Student: How does a small protein grip a surface where greasy valine, leucine and isoleucine side chains lie among charged, mostly acidic ones? That is the problem posed by this site on a putative bacterial acetoin utilization protein, AcuB.

The target is: MELSIADIMVTRVVTVEMDDRLQLVKEIFDQASFHHLPVVDEDGTLSGMLSERDLLRAISPHIGAIGETNRDQETLLKRVHQVMTREPVTIAPHKSLDDASLLMLEYSIGSLPVLEDGKLVGIITWKDLLRAYSHLGRRP

The starting minibinder, 65 residues long, is: MTAREWAERRVRRWIAHGSGSPIAEIIGRHVHEDKVPDNPEYRRALMEAAREHDPVYYEFLKREA

Modelled complex:
Amino acid sequence: MELSIADIMVTRVVTVEMDDRLQLVKEIFDQASFHHLPVVDEDGTLSGMLSERDLLRAISPHIGAIGETNRDQETLLKRVHQVMTREPVTIAPHKSLDDASLLMLEYSIGSLPVLEDGKLVGIITWKDLLRAYSHLGRRP
Amino acid sequence: MTAREWAERRVRRWIAHGSGSPIAEIIGRHVHEDKVPDNPEYRRALMEAAREHDPVYYEFLKREA
Repeated sequence: MELSIADIMVTRVVTVEMDDRLQLVKEIFDQASFHHLPVVDEDGTLSGMLSERDLLRAISPHIGAIGETNRDQETLLKRVHQVMTREPVTIAPHKSLDDASLLMLEYSIGSLPVLEDGKLVGIITWKDLLRAYSHLGRRP
Repeated sequence: MTAREWAERRVRRWIAHGSGSPIAEIIGRHVHEDKVPDNPEYRRALMEAAREHDPVYYEFLKREA
């Protein structure tokens, strides 16, 4: 049987909303091992994606450092919708691992939100794909 | 959107991220900033919804008051 995205995707996805402030995003990324956050509305519809790279580009590099000012802290007050990527590339749960791999290569991206009927149902990363492929090739 | 509807959506968000988890608590500290300090109706609705649906969230909200 061929594996699908549904078989290997992460289903307990940490998400944020468009009106959340970057302060929340930063605190999440500080605690997390992942580097992308799907942006959803209250019904679970995907509105965008926000990466740790997007966050770092949008906030002051002085935050958390000696010499931080109140103006540096104010960069954390920006809203998610001001910095998120709209219309991110997505994949359906019935697609194959090869389909996900080719999309990641074509668009030079490391993660894909998984949508079913417009609702976020999971996320898959290049590490998830590598883990799955390495197990398929393993010998006893 | 009514205060009760808003509150129930916040409870669902907390539960979806794992009730009492470190991530849920991070989200919970930030979800109040725009509504609860300025509007007692929203605070009451949130406390009532949390008490009805998730005692862990209710105790979190009491501590953060």

Tutor: It has to cover the greasy parts while giving nearby charges a partner. Every structure and binding change here is computed by a model rather than measured. Each binder mutant is compared with the template, meaning the best design so far.

Student: Is it correct to say that the glycine 28 to alanine mutant outperforms the template?

Tutor: No, predicted binding is on par, so glycine stays. Neither residue makes steady contact with the target from this spot in helix 2.

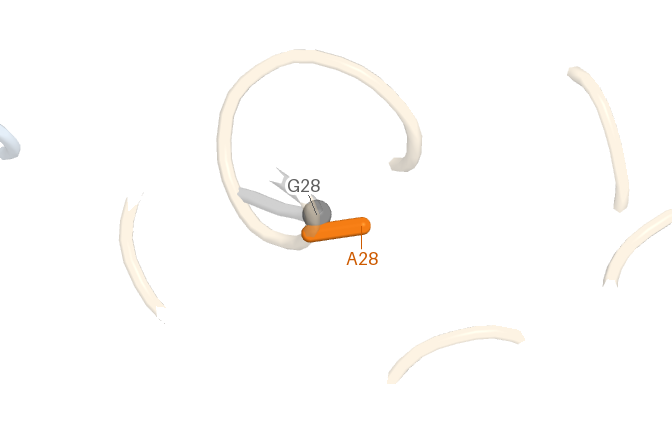
Glycine 28 to alanine, with the old residue gray and the new orange; target residues, otherwise blue, are too distant to appear. Only one of the repeated predictions is pictured each time, with dashes for its possible hydrogen bonds; the description keeps to bonds found in a majority of the models.

Student: Suppose we had arginine 9 to glutamine, arginine 13 to tryptophan, histidine 17 to threonine and glutamate 33 to isoleucine. Would the binder be poorer?

Tutor: Yes, far poorer by prediction. In the template's helix 1, Arg9 forms a salt bridge with target Glu42, Arg13 bridges to target Glu17 and Asp20, and His17 rests on target Val14 while hydrogen bonding to the neighboring Thr15 backbone. Binder Glu33 only grazes the target. The mutant cannot be placed reliably. Losing positive charges opposite an acidic patch plausibly hurts, but no single mutation can be blamed.

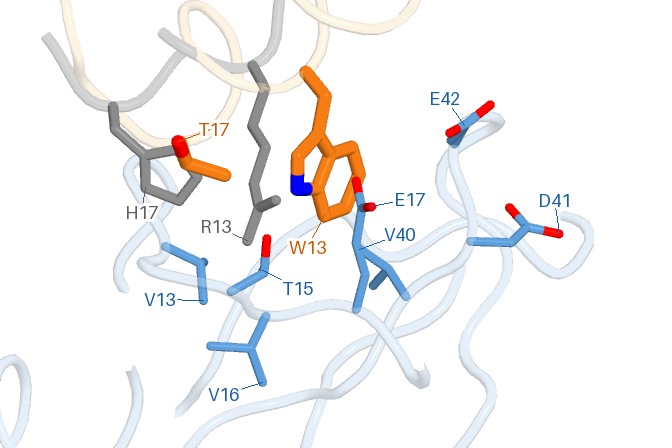
Arginine 13 to tryptophan and histidine 17 to threonine, overlaid on the template's pose near target Thr15, Glu17 and Glu42.

Student: What happens with arginine 10 to lysine, arginine 13 to asparagine, histidine 30 to alanine and glutamate 33 to tyrosine?

Tutor: Predicted binding deteriorates greatly, and no dependable arrangement emerges. In the template, Arg10 joins Arg13 in pairing with target Glu17, while His30 lies against target Gln23 and Leu24 and hydrogen bonds to target Glu27. Asparagine and alanine probably cannot fill those roles, though the mutations are not separated.

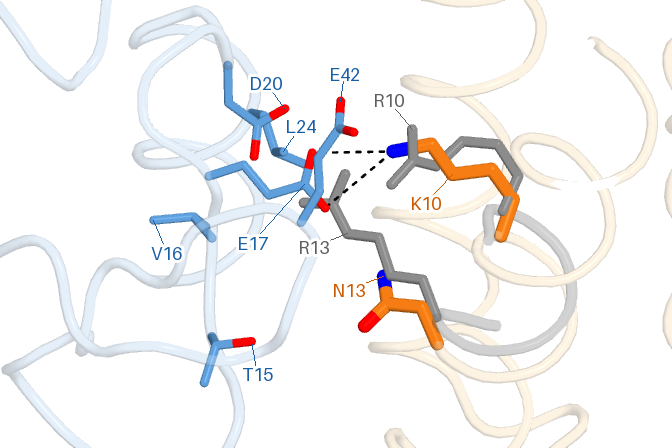
Arginine 13 to asparagine and arginine 10 to lysine, near target Glu17, Asp20 and Glu42.

Student: Tell me whether isoleucine 27 to aspartate leaves binding better or worse.

Tutor: Far worse, the model predicts. Binder Ile27, in helix 2, lightly touches target Thr15, Leu24 and Ile28. The mutant has no trustworthy placement, perhaps because taking a carboxylate out of water into such greasy surroundings is costly.

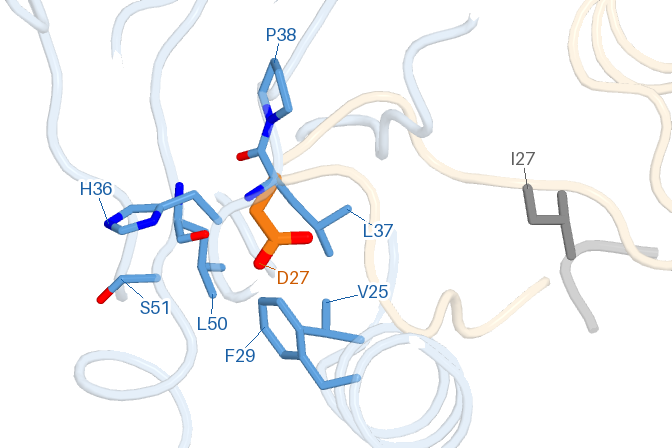
Isoleucine 27 to aspartate, overlaid on the template's pose, with target residues including Val25, Phe29 and Leu37.

Student: Does the glutamate 64 to histidine mutant outperform the template?

Tutor: Yes, it is predicted to, and it becomes the template. Position 64, in helix 4, has no lasting target contact before or after. Elsewhere, binder Asp34 settles against target Arg21, and binder Lys35 gains salt bridges to target Glu17 and Asp19. Any benefit seems indirect.

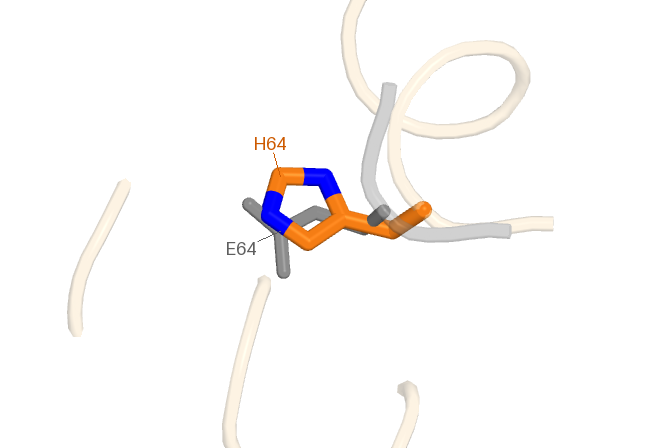
Glutamate 64 to histidine, with no target residue near enough to draw.

Student: Suppose arginine 9 to lysine were present. Would the binder be poorer?

Tutor: No, it is modelled as about equally good, and is not adopted. Lysine keeps the packing and salt bridge with target Glu42 and adds a bridge to target Asp43, without evident benefit.

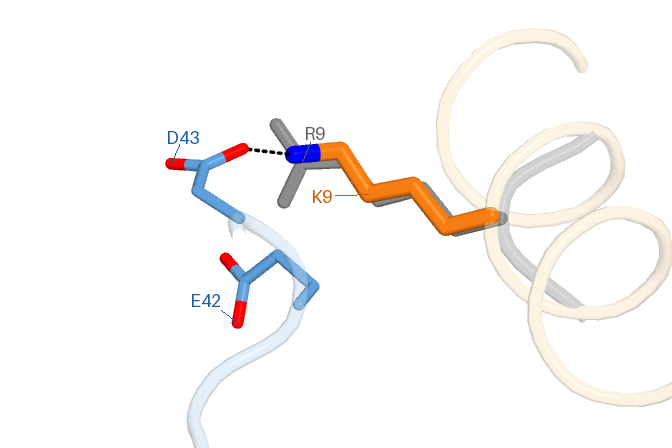
Arginine 9 to lysine, beside target Glu42 and Asp43.

Student: What happens when the binder carries histidine 32 to isoleucine?

Tutor: Predicted binding improves, making this the template. Neither side chain steadily contacts the target. Binder Lys35 trades its bridges to target Glu17 and Asp19 for a hydrogen bond to the Asp19 backbone, and sits near the like charge of target Arg79. These shifts do not clearly explain the gain.

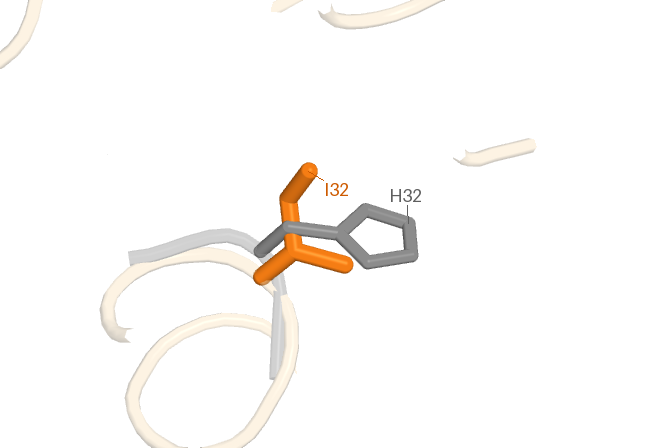
Histidine 32 to isoleucine, with no target residue in range.

Student: Is binding better or worse with isoleucine 27 to lysine, histidine 30 to glutamate, aspartate 34 to glutamate and lysine 35 to glutamate?

Tutor: Much worse in the prediction, with no reliable docking. These helix 2 mutations put a charge by the greasy patch, replace the His30 ring, lengthen the acid that pairs with target Arg21 and Arg79, and reverse the charge that pairs with target Asp20. Any could contribute.

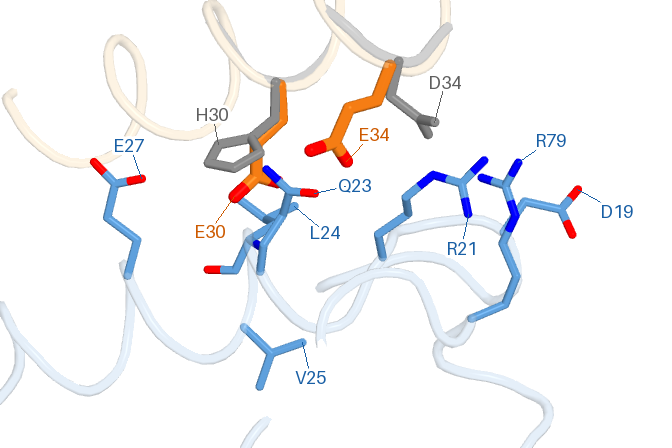
Histidine 30 to glutamate and aspartate 34 to glutamate, overlaid on the template's pose near target Arg21, Glu27 and Arg79.

Student: Would you say isoleucine 27 to valine outperforms the template?

Tutor: No, it is expected to underperform. Valine still brushes target Leu24 and Ile28, and binder Lys35 regains its bridges to target Glu17 and Asp19. Being one carbon smaller, valine may fill the space less well.

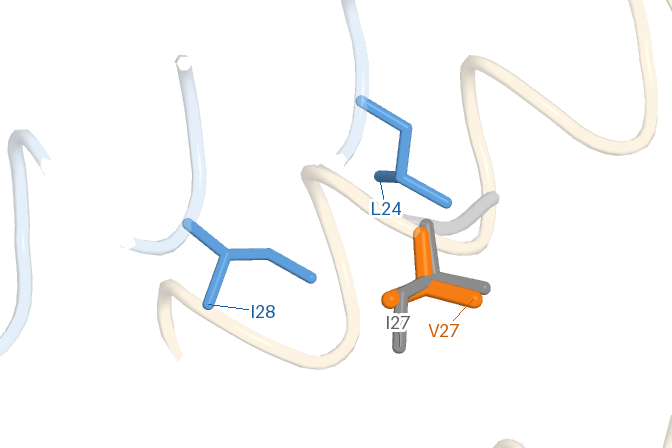
Isoleucine 27 to valine, beside target Leu24 and Ile28.

Student: Suppose we combine arginine 9 to lysine, isoleucine 15 to leucine, proline 22 to glutamate and proline 37 to arginine. Is that a poorer binder?

Tutor: No, a better one by prediction, and all four enter the template. Lys9 keeps the pairing with target Glu42, and Glu22, in helix 2, newly grazes target Gln31. Leu15 in helix 1 and Arg37 in a loop make no steady contact. Binder Lys35 loses its backbone hydrogen bond but also its closeness to target Arg79. Lys9 alone is neutral in the earlier template, so the others may matter, but none is isolated.

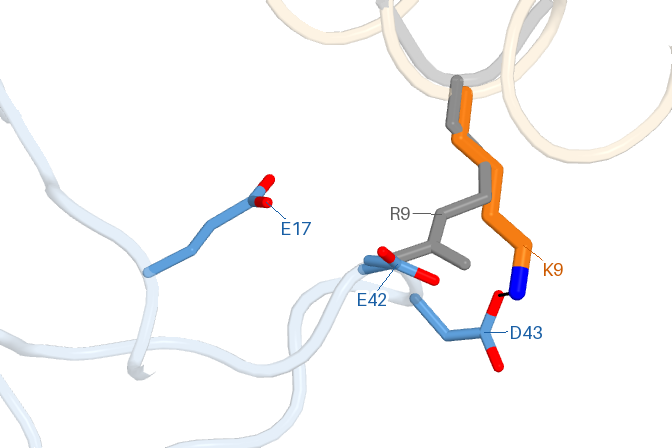
Arginine 9 to lysine, near target Glu17, Glu42 and Asp43.

Student: What happens with lysine 9 to arginine, glycine 28 to alanine, isoleucine 32 to asparagine and glutamate 33 to alanine?

Tutor: Computed binding deteriorates. Position 9 still pairs with target Glu42, and the other three lack steady contacts either way, yet binder Asp34 loses its bridge to target Arg79. Removing the previously helpful Ile32 is one possible cause.

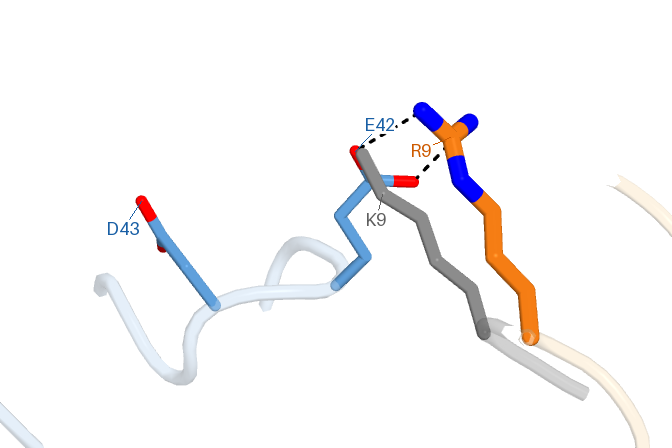
Lysine 9 to arginine, beside target Glu42 and Asp43.

Student: Tell me whether lysine 9 to arginine alone is better or worse.

Tutor: Neither; predicted binding is about equal, so lysine stays. Both lie against target Glu42 and form a salt bridge with it, suggesting that either positive side chain serves.

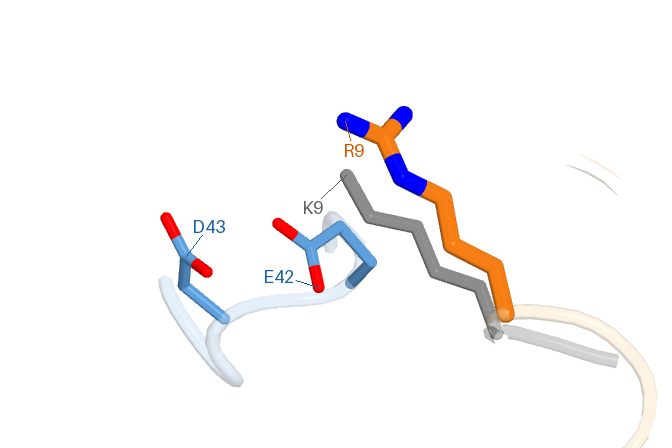
Lysine 9 to arginine, with target Glu42 and Asp43.

Student: Does the isoleucine 27 to phenylalanine mutant outperform the template?

Tutor: No, its predicted binding falls far short. Isoleucine rests on target Leu24, whereas the ring also reaches target Val14, Val16 and Ile28. Meanwhile binder Arg13 loses its packing against target Glu17. The bulk may disturb how the helices sit, so touching more residues need not mean fitting better.

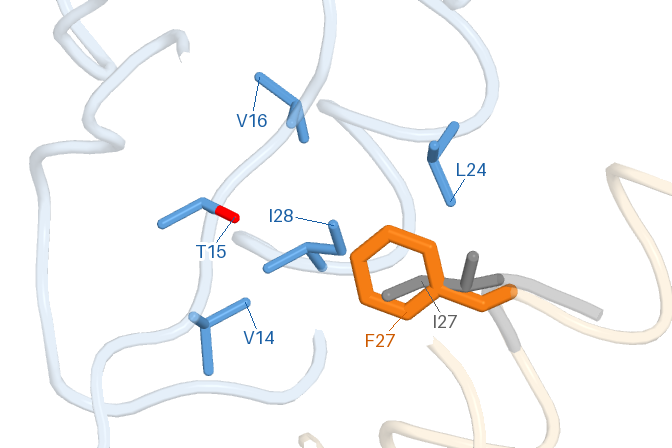
Isoleucine 27 to phenylalanine, among target Val14, Val16, Leu24 and Ile28.

Student: Suppose this template carried isoleucine 27 to valine. Would it be poorer?

Tutor: Yes, the prediction is poorer here too. Packing against target Leu24 fades to a light touch, and binder His30 shifts toward target Arg21, losing its packing with target Gln23 and hydrogen bond to target Glu27. Valine again seems too small.

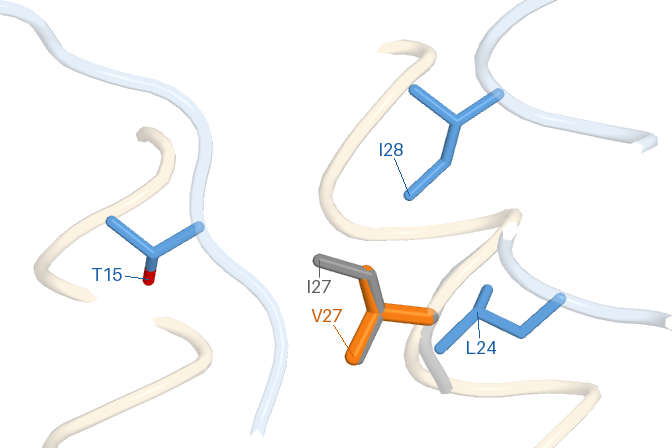
Isoleucine 27 to valine, near target Thr15, Leu24 and Ile28.

Student: What happens with aspartate 34 to methionine?

Tutor: Modelled binding deteriorates sharply. The salt bridges to target Arg21 and Arg79 vanish, and methionine finds no steady partner. The binder shifts, gaining some greasy contacts, while its Arg13 loses target Asp20 and its His17 loses the target's Thr15 backbone. The aspartate probably helps position the whole binder.

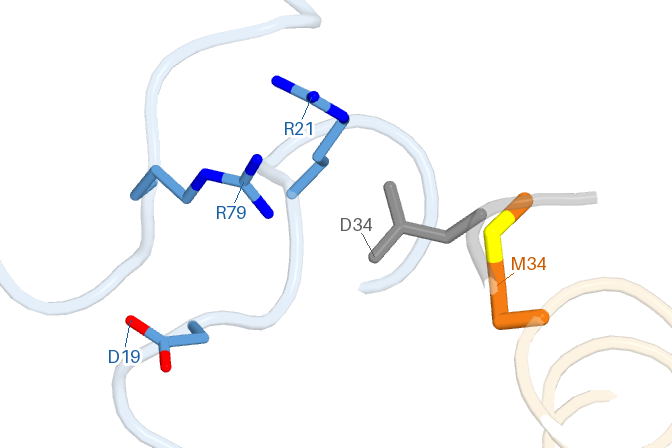
Aspartate 34 to methionine, near target Asp19, Arg21 and Arg79.

Student: Does arginine 10 to tyrosine leave binding better or worse?

Tutor: Worse, by prediction. A salt bridge to target Glu17 becomes a glancing contact. New bridges from binder Lys9 to target Glu17 and binder Arg12 to target Glu42 apparently do not compensate.

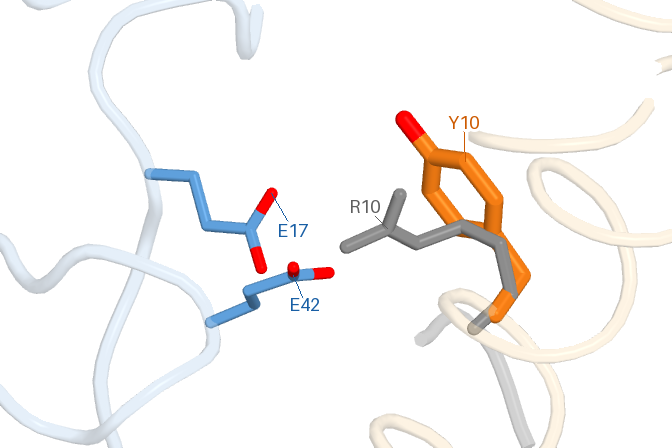
Arginine 10 to tyrosine, near target Glu17 and Glu42.

Student: Which design comes out best overall?

Tutor: The current template, carrying Lys9, Leu15, Glu22, Ile32, Arg37 and His64. It is predicted to bind far better than the start, with a confidently modelled interface.

Its sequence is: MTAREWAEKRVRRWLAHGSGSEIAEIIGRHVIEDKVRDNPEYRRALMEAAREHDPVYYEFLKRHA

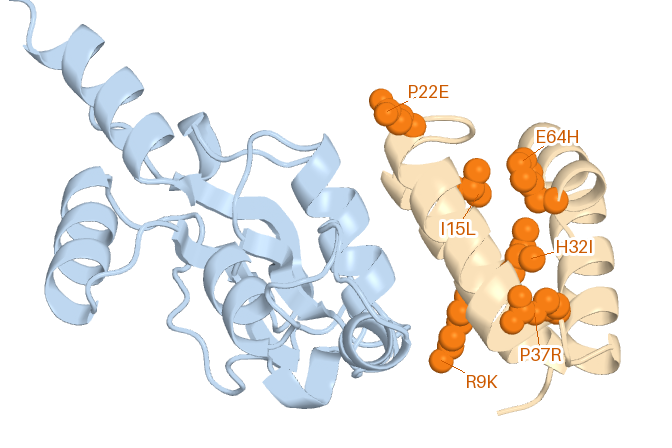
The final complex, with the target pale blue, the binder pale orange and side chains that differ from the start as orange spheres.

Student: So what does this target want from a binder?

Tutor: The predictions favor a positive helix 1: lysine or arginine at 9 for target Glu42, Arg10 for target Glu17, and Arg13 for target Glu17 and Asp20. Binder His17 and Ile23 cover target Val14, while binder Ile26, Arg29 and His30 meet the target helix around Glu27, though none of these five, nor Arg13, is varied alone.

On helix 2, they favor isoleucine at 27 against target Leu24, and aspartate at 34 for target Arg21 and Arg79. They argue against making position 27 smaller, aromatic or charged, and against removing the charge at 10 or 34. They also favor keeping Ile32 and His64, which seem to help without steadily touching the target.